Engineer: The binder covers a largely hydrophobic helical surface and the neighboring C-terminal tail of a zinc-responsive transcriptional regulator from Pirellulaceae, possibly one domain of it.

Target: MSVDERQAKPRFIDMLRVGEAADFLGVCKETLRNWDRSGKLVPKRNPVTGYRYYKQEDLERFFKKVVEERGDA

Starting antibody Fv: VH: QVQLQESGPGLVKPSETLSLTCAVSGYSISSGDDWGWIRQPPGKGLEWIGSIYYSGRTYYNPSLKSRVTISVDTSKNQFSLKLSSVTAADTAVYYCAGIDRRSFYVYNWGQGTLVTVSS VL: QSVLTQPPSVSAAPGQKVTISCSGSSSIFRLVSVSWYQQLPGTAPKLLIYDNNKRPSGIPDRFSGSKSGTSATLGITGLQTGDEADYYCGTTTLKEPWVFGGGTKLEIK

In silico complex, binder last:
Amino acid sequence: MSVDERQAKPRFIDMLRVGEAADFLGVCKETLRNWDRSGKLVPKRNPVTGYRYYKQEDLERFFKKVVEERGDA
Amino acid sequence: QVQLQESGPGLVKPSETLSLTCAVSGYSISSGDDWGWIRQPPGKGLEWIGSIYYSGRTYYNPSLKSRVTISVDTSKNQFSLKLSSVTAADTAVYYCAGIDRRSFYVYNWGQGTLVTVSS
Amino acid sequence: QSVLTQPPSVSAAPGQKVTISCSGSSSIFRLVSVSWYQQLPGTAPKLLIYDNNKRPSGIPDRFSGSKSGTSATLGITGLQTGDEADYYCGTTTLKEPWVFGGGTKLEIK
């Protein structure tokens, strides 16, 4: 079975909803919504429902960036 | 060899401000490490109070944030803690700390100083 | 409400081995370095393990650390009566640059 036969994945498979992303990062959901509004961590949006979706790798990258920059002026 | 030594009053009245200073010797406070305060109520565990980074940026424990100020005096090679509006719940041994920012561990601790909040 | 969970106490006999666990409450624990501190009665804590499994100079190799998933473990072999102490884990989080576990009292029986 070739890679071409598997078709493109659904757009949001393997992504985290806002609640799951909050649990992953150890923050509350409102914190994630604030970061979306301020542009600090912007999710993908389901264009029909408007629900926020996060890639785990983006959450990990965000965490590492926050930690590395913590103490910068 | 880096040494940290706390100083300040051992007795503070309720509603007043607890004020402590940590003298750093054997190492320049401005050399890139972070500095922090940790406390331990008698018979209880360790609680991080706050830290001041090389840049001067501060981070505080959310449960204490409104009452805490940490500052640095580079000319004296010292950093300090002020905790306002104290109550009996603030009675604890207070430790100053040197923190490695890359691996997030406390590499050096002061000997600790007991501060009692009592009328 | 603990970000890091440790058992309140463990006990073992001299010469035996003990492990002390430190469990993170969120998946981000996989990405952070864990450190361990020994606090002997009446003294300040001291660094025992940093960066999950590294020993600073002067710490004997009978103390070891490991981390897997959302759990970190301090191992102590060849237990001595002088090891009777409180042991704390510590790490960073997204909201707080520093948190400690609740501590584990090691009793040598």
């Amino acid at each position: 079975m070739s890679v071409d036969e598997r078709q493109a994945k659904p757009r949001f498979i393997d992504m985290l909803r806002v609640g799951e992303a909050a649990d992953f990062l150890g923050v509350c959901k409102e914190t994630l919504r604030n970061w979306d509004r301020s542009g600090k961590l912007v999710p993908k949006r389901n264009p029909v429902t408007g629900y926020r979706y996060y890639k785990q790798e983006d959450l990990e990258r965000f965490f590492k960036k926050v930690v590395e920059e913590r103490g910068d002026a | 060899q880096v040494q940290l030594q706390e100083s300040g009053p051992g007795l503070v009245k309720p509603s007043e401000t607890l004020s402590l200073t940590c003298a750093v010797s054997g190492y320049s406070i401005s050399s890139g490490d972070d500095w922090g305060w940790i406390r331990q109520p008698p018979g209880k565990g360790l609680e991080w109070i706050g830290s001041i980074y090389y840049s001067g940026r501060t981070y505080y424990n959310p449960s204490l944030k409104s009452r805490v100020t940490i500052s640095v005096d580079t000319s004296k090679n010292q950093f300090s803690l002020k905790l306002s509006s104290v109550t009996a719940a603030d009675t604890a041994v207070y430790y100053c700390a040197g923190i490695d920012r890359r691996s997030f561990y406390v590499y050096n601790w002061g000997q600790g100083t007991l501060v009692t909040v009592s009328s | 409400q603990s970000v890091l969970t440790q058992p309140p106490s463990v006990s073992a006999a001299p010469g035996q081995k003990v492990t002390i666990s430190c469990s993170g409450s969120s998946s981000i624990f996989r990405l952070v370095s864990v450190s361990w501190y020994q606090q002997l009665p009446g003294t300040a804590p001291k660094l025992l393990i940093y960066d999950n499994n590294k020993r600073p100079s002067g710490i004997p190799d009978r103390f070891s650390g490991s981390k897997s998933g959302t759990s970190a473990t301090l191992g102590i072999t060849g237990l001595q009566t002088g090891d009777e102490a409180d042991y704390y884990c510590g790490t960073t989080t997204l909201k707080e640059p520093w948190v400690f576990g609740g501590g584990t009292k090691l009793e040598i029986k």

Numbering runs sequentially along each chain, with HC for the heavy chain and LC for the light. How does the complex fit together?

Analyst: All structures and binding outcomes here come from computation, not measurement. LC CDR-L1 lies against the target's Phe24, Glu60 and Phe63, while CDR-L3 reaches a hydrophobic pocket and the target's Arg70. HC CDR-H2 meets the tail, from Arg70 to Ala73. Each variant is compared with the template, the best design so far.

Engineer: What happens with HC S55V/F104Y?

Analyst: It is predicted to bind far worse, with no reliable pose. In the template, HC Ser55 hydrogen-bonds to the backbone of target Gly71, and HC Phe104 rests against target Val67. Valine lacks serine's hydroxyl and tyrosine adds one at a hydrophobic contact, so either could be responsible.

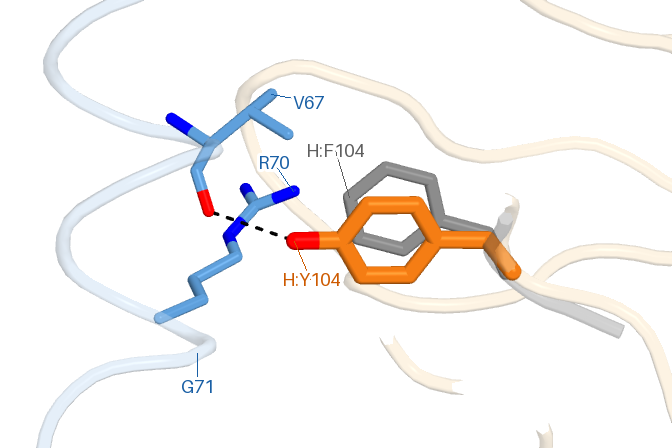
HC F104Y near target Val67, Arg70 and Gly71, with the old side chain gray, the new one orange and target residues blue. Dashes in these pictures mark polar contacts in a single prediction; only those that persist from model to model count as bonds in the text.

Engineer: And LC I28G/L94I/K95L?

Analyst: This comes out ahead in the prediction and becomes the template. In CDR-L1, Gly28 gives up side-chain packing on target Phe24 and Phe63 but keeps its backbone bond to Phe24. In CDR-L3, Ile94 loses target Val27 but still fills the pocket of Leu25, Trp35, Phe62, Phe63 and Val66. LC Leu95 meets Val27 as lysine did, plausibly a better hydrophobic match, though its share isn't isolated.

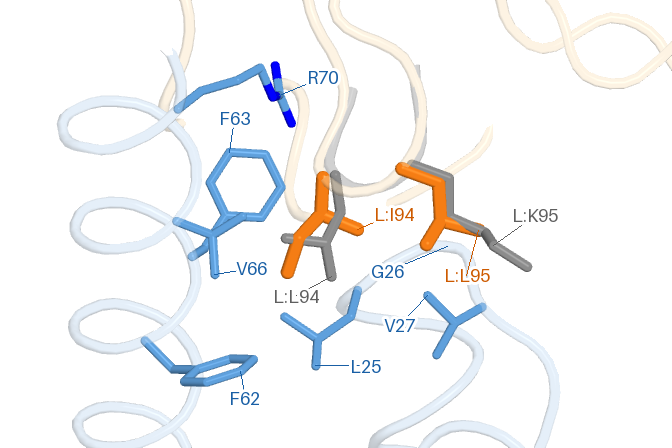
LC L94I/K95L among target Leu25, Val27, Phe62, Phe63 and Val66.

Engineer: How about HC S55R/Y59D/F104G with LC E96L?

Analyst: Predicted binding is much worse. HC positions 55 and 59 lose their backbone hydrogen bonds to target Gly71 and Arg70, and HC Gly104 no longer reaches Val67. LC position 96 only grazes Arg70 either way. The loosened hold on the tail is a likely cause.

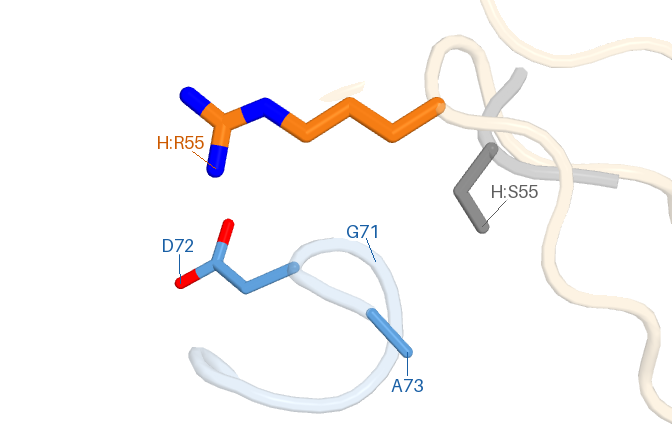
HC S55R beside target Gly71, Asp72 and Ala73.

Engineer: What about HC F104Q with LC W98L?

Analyst: The pair is predicted to bind better and is carried forward. HC Gln104 drops the contact with target Val67, and LC position 98 makes no lasting target contact before or after. The phenylalanine appears dispensable, but the contacts don't explain the gain.

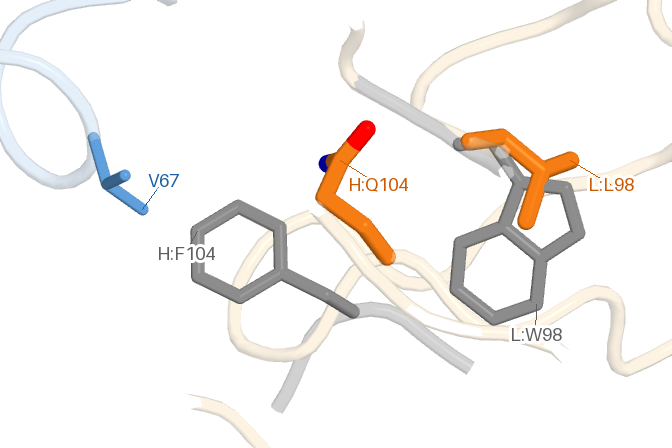
HC F104Q and LC W98L with target Val67.

Engineer: Suppose we take HC S55D with LC S26D/L31K/L95V?

Analyst: That falls far behind in the prediction, without a dependable pose. The aspartates replace serines near the target's Asp72 and Asp23, where repulsion is possible. LC Lys31 puts a charge where leucine covered target Phe63, and LC Val95 shortens the side chain facing Val27.

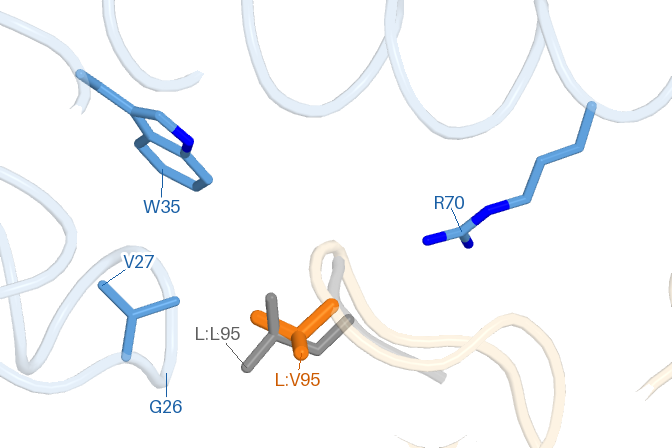
LC L95V near target Gly26, Val27, Trp35 and Arg70.

Engineer: And HC Y53F with LC G28N/E96H/P97R?

Analyst: The model expects far worse binding and finds no convincing pose. HC Tyr53 and LC Pro97 both lie against target Arg70 in the template. Replacing that proline with arginine, while removing nearby LC Glu96, could create charge repulsion. The lost HC hydroxyl and the bulkier LC Asn28 can't be judged separately.

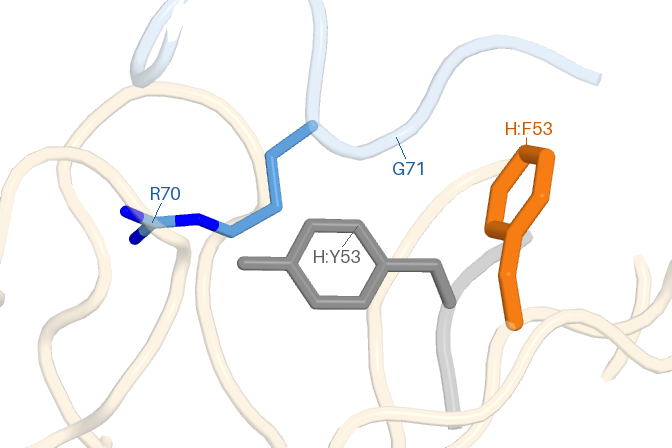
HC Y53F, overlaid on the template's pose, with target Arg70 and Gly71.

Engineer: What does LC L31P/I94S do?

Analyst: It is predicted to bind much worse, and its pose is uncertain. Both original side chains pack against target Phe63. Serine would leave the hydrophobic pocket underfilled, while proline could distort CDR-L1.

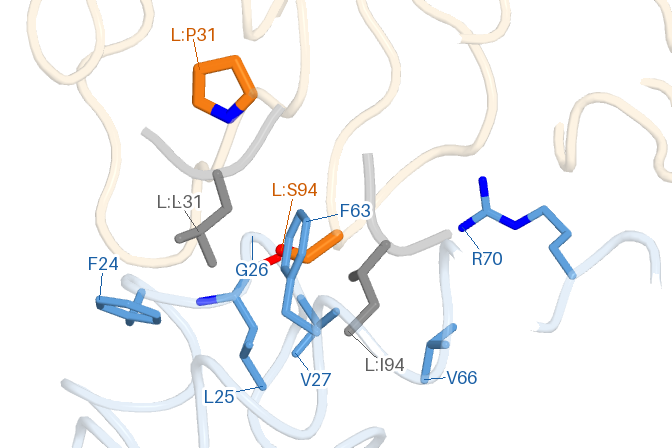
LC L31P/I94S, overlaid on the template's pose, near target Phe24, Leu25, Phe63 and Val66.

Engineer: How does HC D34S/R57K with LC R30S/T92Y fare?

Analyst: It comes out ahead in the prediction and is the new template. HC Lys57 settles against target Gly71, where arginine only brushed the tail. LC Tyr92 keeps threonine's contact with Val67, while HC position 34 and LC position 30 have no stable target contact before or after.

Elsewhere, HC Arg101 gains a salt bridge to target Asp72, HC Tyr59 moves its hydrogen bond from the Arg70 backbone to Gly71, and LC Leu31 gains Phe24. A better-seated tail may explain the gain, but no single substitution can be credited.

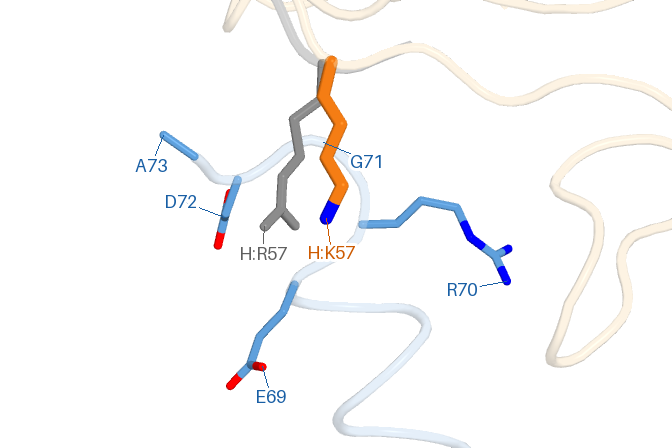
HC R57K alongside target Glu69 through Ala73.

Engineer: What about HC V106P/Y107D with LC S33D?

Analyst: Far worse binding is predicted, with no trustworthy pose. None of these positions consistently touches the target in the template, so contacts offer no explanation. The proline or added charges might disturb the shapes of CDR-H3 and CDR-L1.

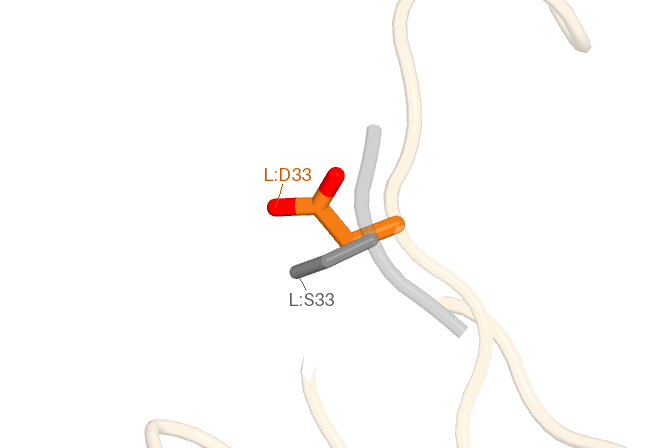
LC S33D, overlaid on the template's pose, with no target residue close enough to draw.

Engineer: And LC P56A/Y92V/I94V?

Analyst: The prediction puts it well behind. Both valines keep their predecessors' target partners, and LC position 56 stays off the interface. Yet HC Ser55, Lys57 and Tyr59 all lose interactions with target Gly71, suggesting that smaller CDR-L3 side chains alter how the tail sits.

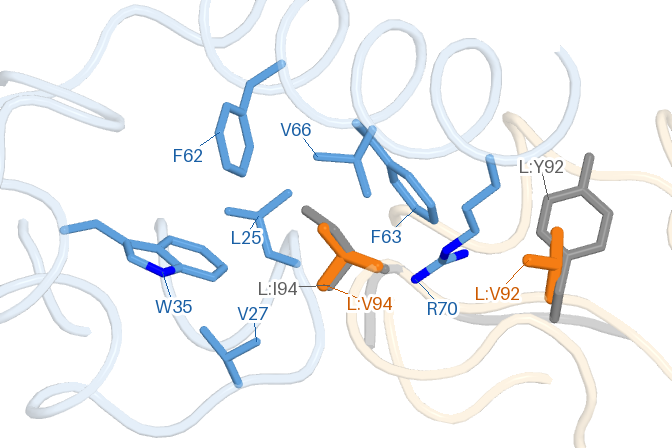
LC Y92V/I94V near target Leu25, Trp35, Phe62, Phe63 and Arg70.

Engineer: How about HC Y53K with LC S26N/Y92K/P97R?

Analyst: It is expected to bind far worse, and no clear pose emerges. Positive charges replace HC Tyr53 and LC Pro97, which pack on target Arg70, and LC Tyr92, which packs on Val67. Repulsion from Arg70 is plausible. LC Ser26 was only a marginal contact.

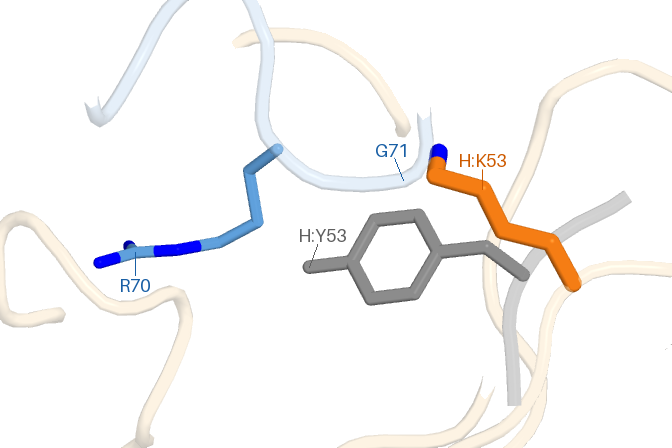
HC Y53K, overlaid on the template's pose, by target Arg70 and Gly71.

Engineer: What follows from LC Y92F/T93Y?

Analyst: Predicted binding drops sharply, and the pose is unresolved. LC Phe92 lacks the hydroxyl of the tyrosine beside target Val67. LC Thr93 bonds to target Arg70 through its backbone, which a bulky ring might displace.

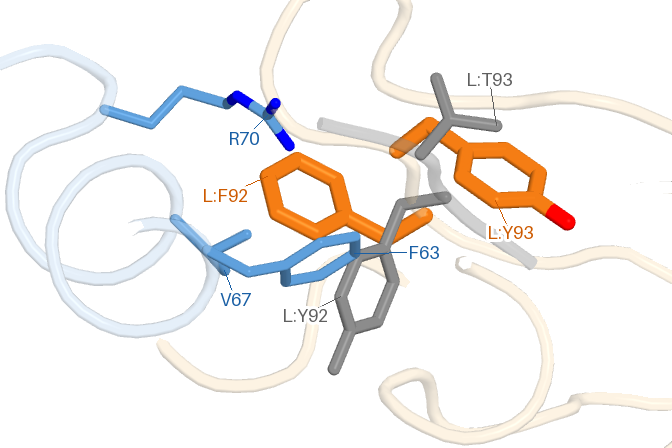
LC Y92F/T93Y, overlaid on the template's pose, with target Phe63, Val67 and Arg70.

Engineer: And HC Y53S with LC G28S/Y92V/L95Q?

Analyst: This comes out far behind in the prediction. LC Ser28 adds a hydrogen bond to target Phe24 and contact with Phe63, and HC Arg101 now touches Gly71. But HC Ser53 leaves the tail, and polar LC Gln95 loses the Trp35 contact that leucine makes in the template. LC Val92 keeps Val67, yet the same CDR-H2 interactions with Gly71 disappear again.

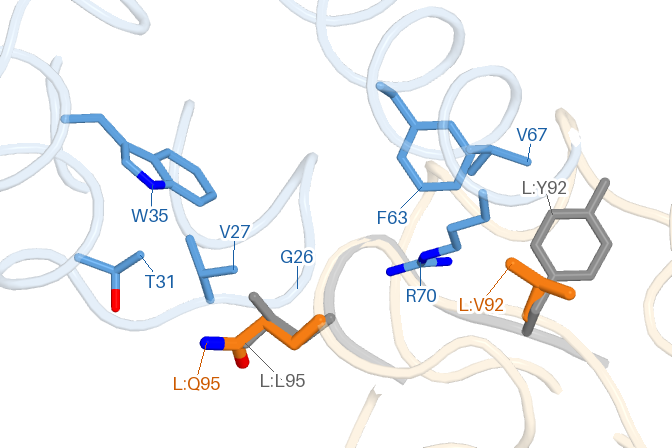
LC Y92V/L95Q near target Val27, Trp35, Phe63, Val67 and Arg70.

Engineer: What about HC S34D/Y53S/S55T with LC E96Q?

Analyst: It is predicted to bind worse. HC Thr55 preserves the hydrogen bond to target Gly71, and HC Ser53 adds one but loses tyrosine's packing on Arg70, a possible cost. HC position 34 stays out of contact, and LC position 96 still only skims Arg70.

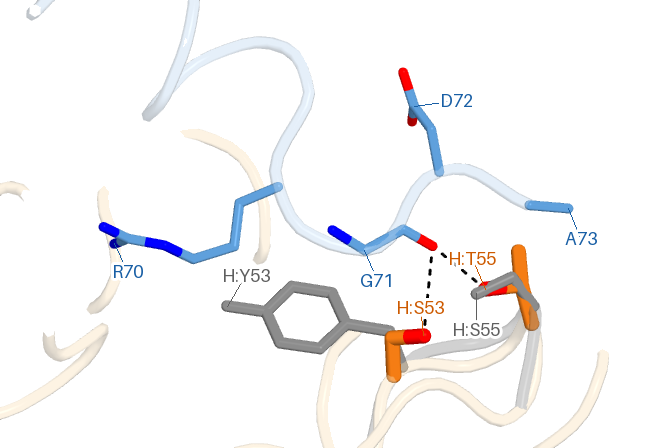
HC Y53S/S55T against target Arg70 through Ala73.

Engineer: How does LC L31I/Y92L compare?

Analyst: Much worse, according to the prediction. LC Ile31 retains target Phe24, Glu60 and Phe63, and LC Leu92 adds Phe63 to its Val67 contact. HC Arg101 reaches Gly71, but CDR-H2 loses its grip there, as in the Val92 variants. This suggests LC Tyr92 indirectly helps position the tail.

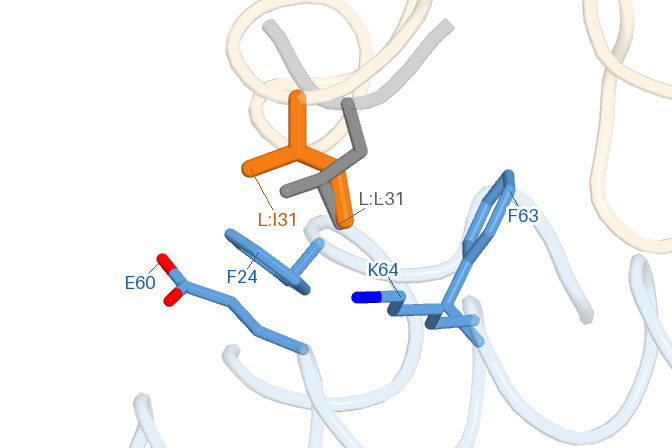
LC L31I beside target Phe24, Glu60, Phe63 and Lys64.

Engineer: And HC R101L with LC Y92Q?

Analyst: It comes out behind in the prediction. HC Leu101 touches target Gly71 but cannot form the salt bridge to Asp72. LC Gln92 trades Val67 packing for a hydrogen bond to Arg70. HC Tyr54 picks up Ala73, which apparently doesn't offset the lost bridge and HC Tyr53, Ser55 and Lys57 slipping off Gly71.

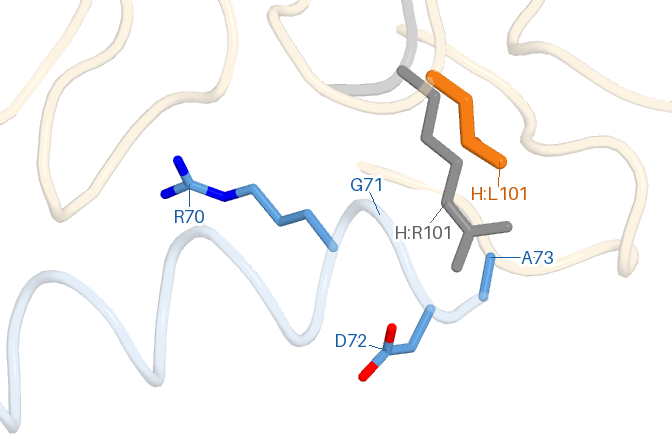
HC R101L near target Arg70, Gly71, Asp72 and Ala73.

Engineer: What happens with LC S26G/G28E/Y92F?

Analyst: It is predicted to bind far worse, with no credible pose. Glycine at peripheral LC position 26 may loosen CDR-L1, and LC Glu28 brings charge beside the target's hydrophobic Phe24. LC Phe92 again removes the hydroxyl near Val67, though never on its own.

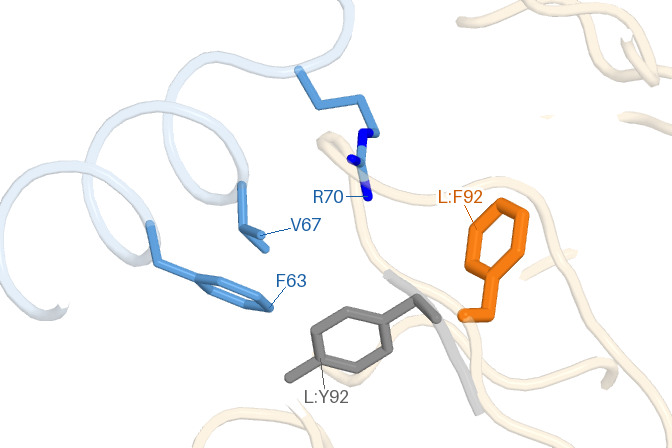
LC Y92F, overlaid on the template's pose, near target Phe63, Val67 and Arg70.

Engineer: Which design is best overall?

Analyst: The one carrying HC D34S/R57K/F104Q and LC I28G/R30S/T92Y/L94I/K95L/W98L. It is predicted to bind far better than the start, with a confidently modelled interface.

Final sequences: VH: QVQLQESGPGLVKPSETLSLTCAVSGYSISSGDSWGWIRQPPGKGLEWIGSIYYSGKTYYNPSLKSRVTISVDTSKNQFSLKLSSVTAADTAVYYCAGIDRRSQYVYNWGQGTLVTVSS VL: QSVLTQPPSVSAAPGQKVTISCSGSSSGFSLVSVSWYQQLPGTAPKLLIYDNNKRPSGIPDRFSGSKSGTSATLGITGLQTGDEADYYCGTYTILEPLVFGGGTKLEIK

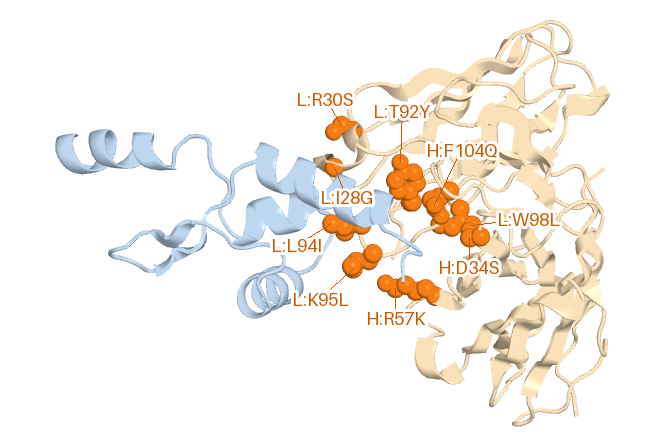
The final complex, with the target pale blue, the binder pale orange and side chains changed from the start as orange spheres.

Engineer: So what does this target want from a binder?

Analyst: The predictions favor hydrophobic packing on the helices together with a polar grip on the tail, though grouped substitutions leave individual preferences tentative. On the LC, they favor Ile94 in the pocket, Leu95 against target Val27 and Trp35, Leu31 and Val32 over Phe63, and a small residue at 28, whose backbone bonds to Phe24. LC Tyr92 covers Val67, while LC Pro97 and the backbones of LC Thr93 and Ile94 hold Arg70.

On the HC, they favor Tyr53 and Tyr59 against target Arg70, hydroxyls at 55 and 59 for the Gly71 backbone, Lys57 alongside, and Arg101 to pair with Asp72.

They disfavor new positive charges crowding Arg70, small or polar side chains in the pocket, replacing LC Tyr92, and added contacts that come at the expense of the hold on Gly71.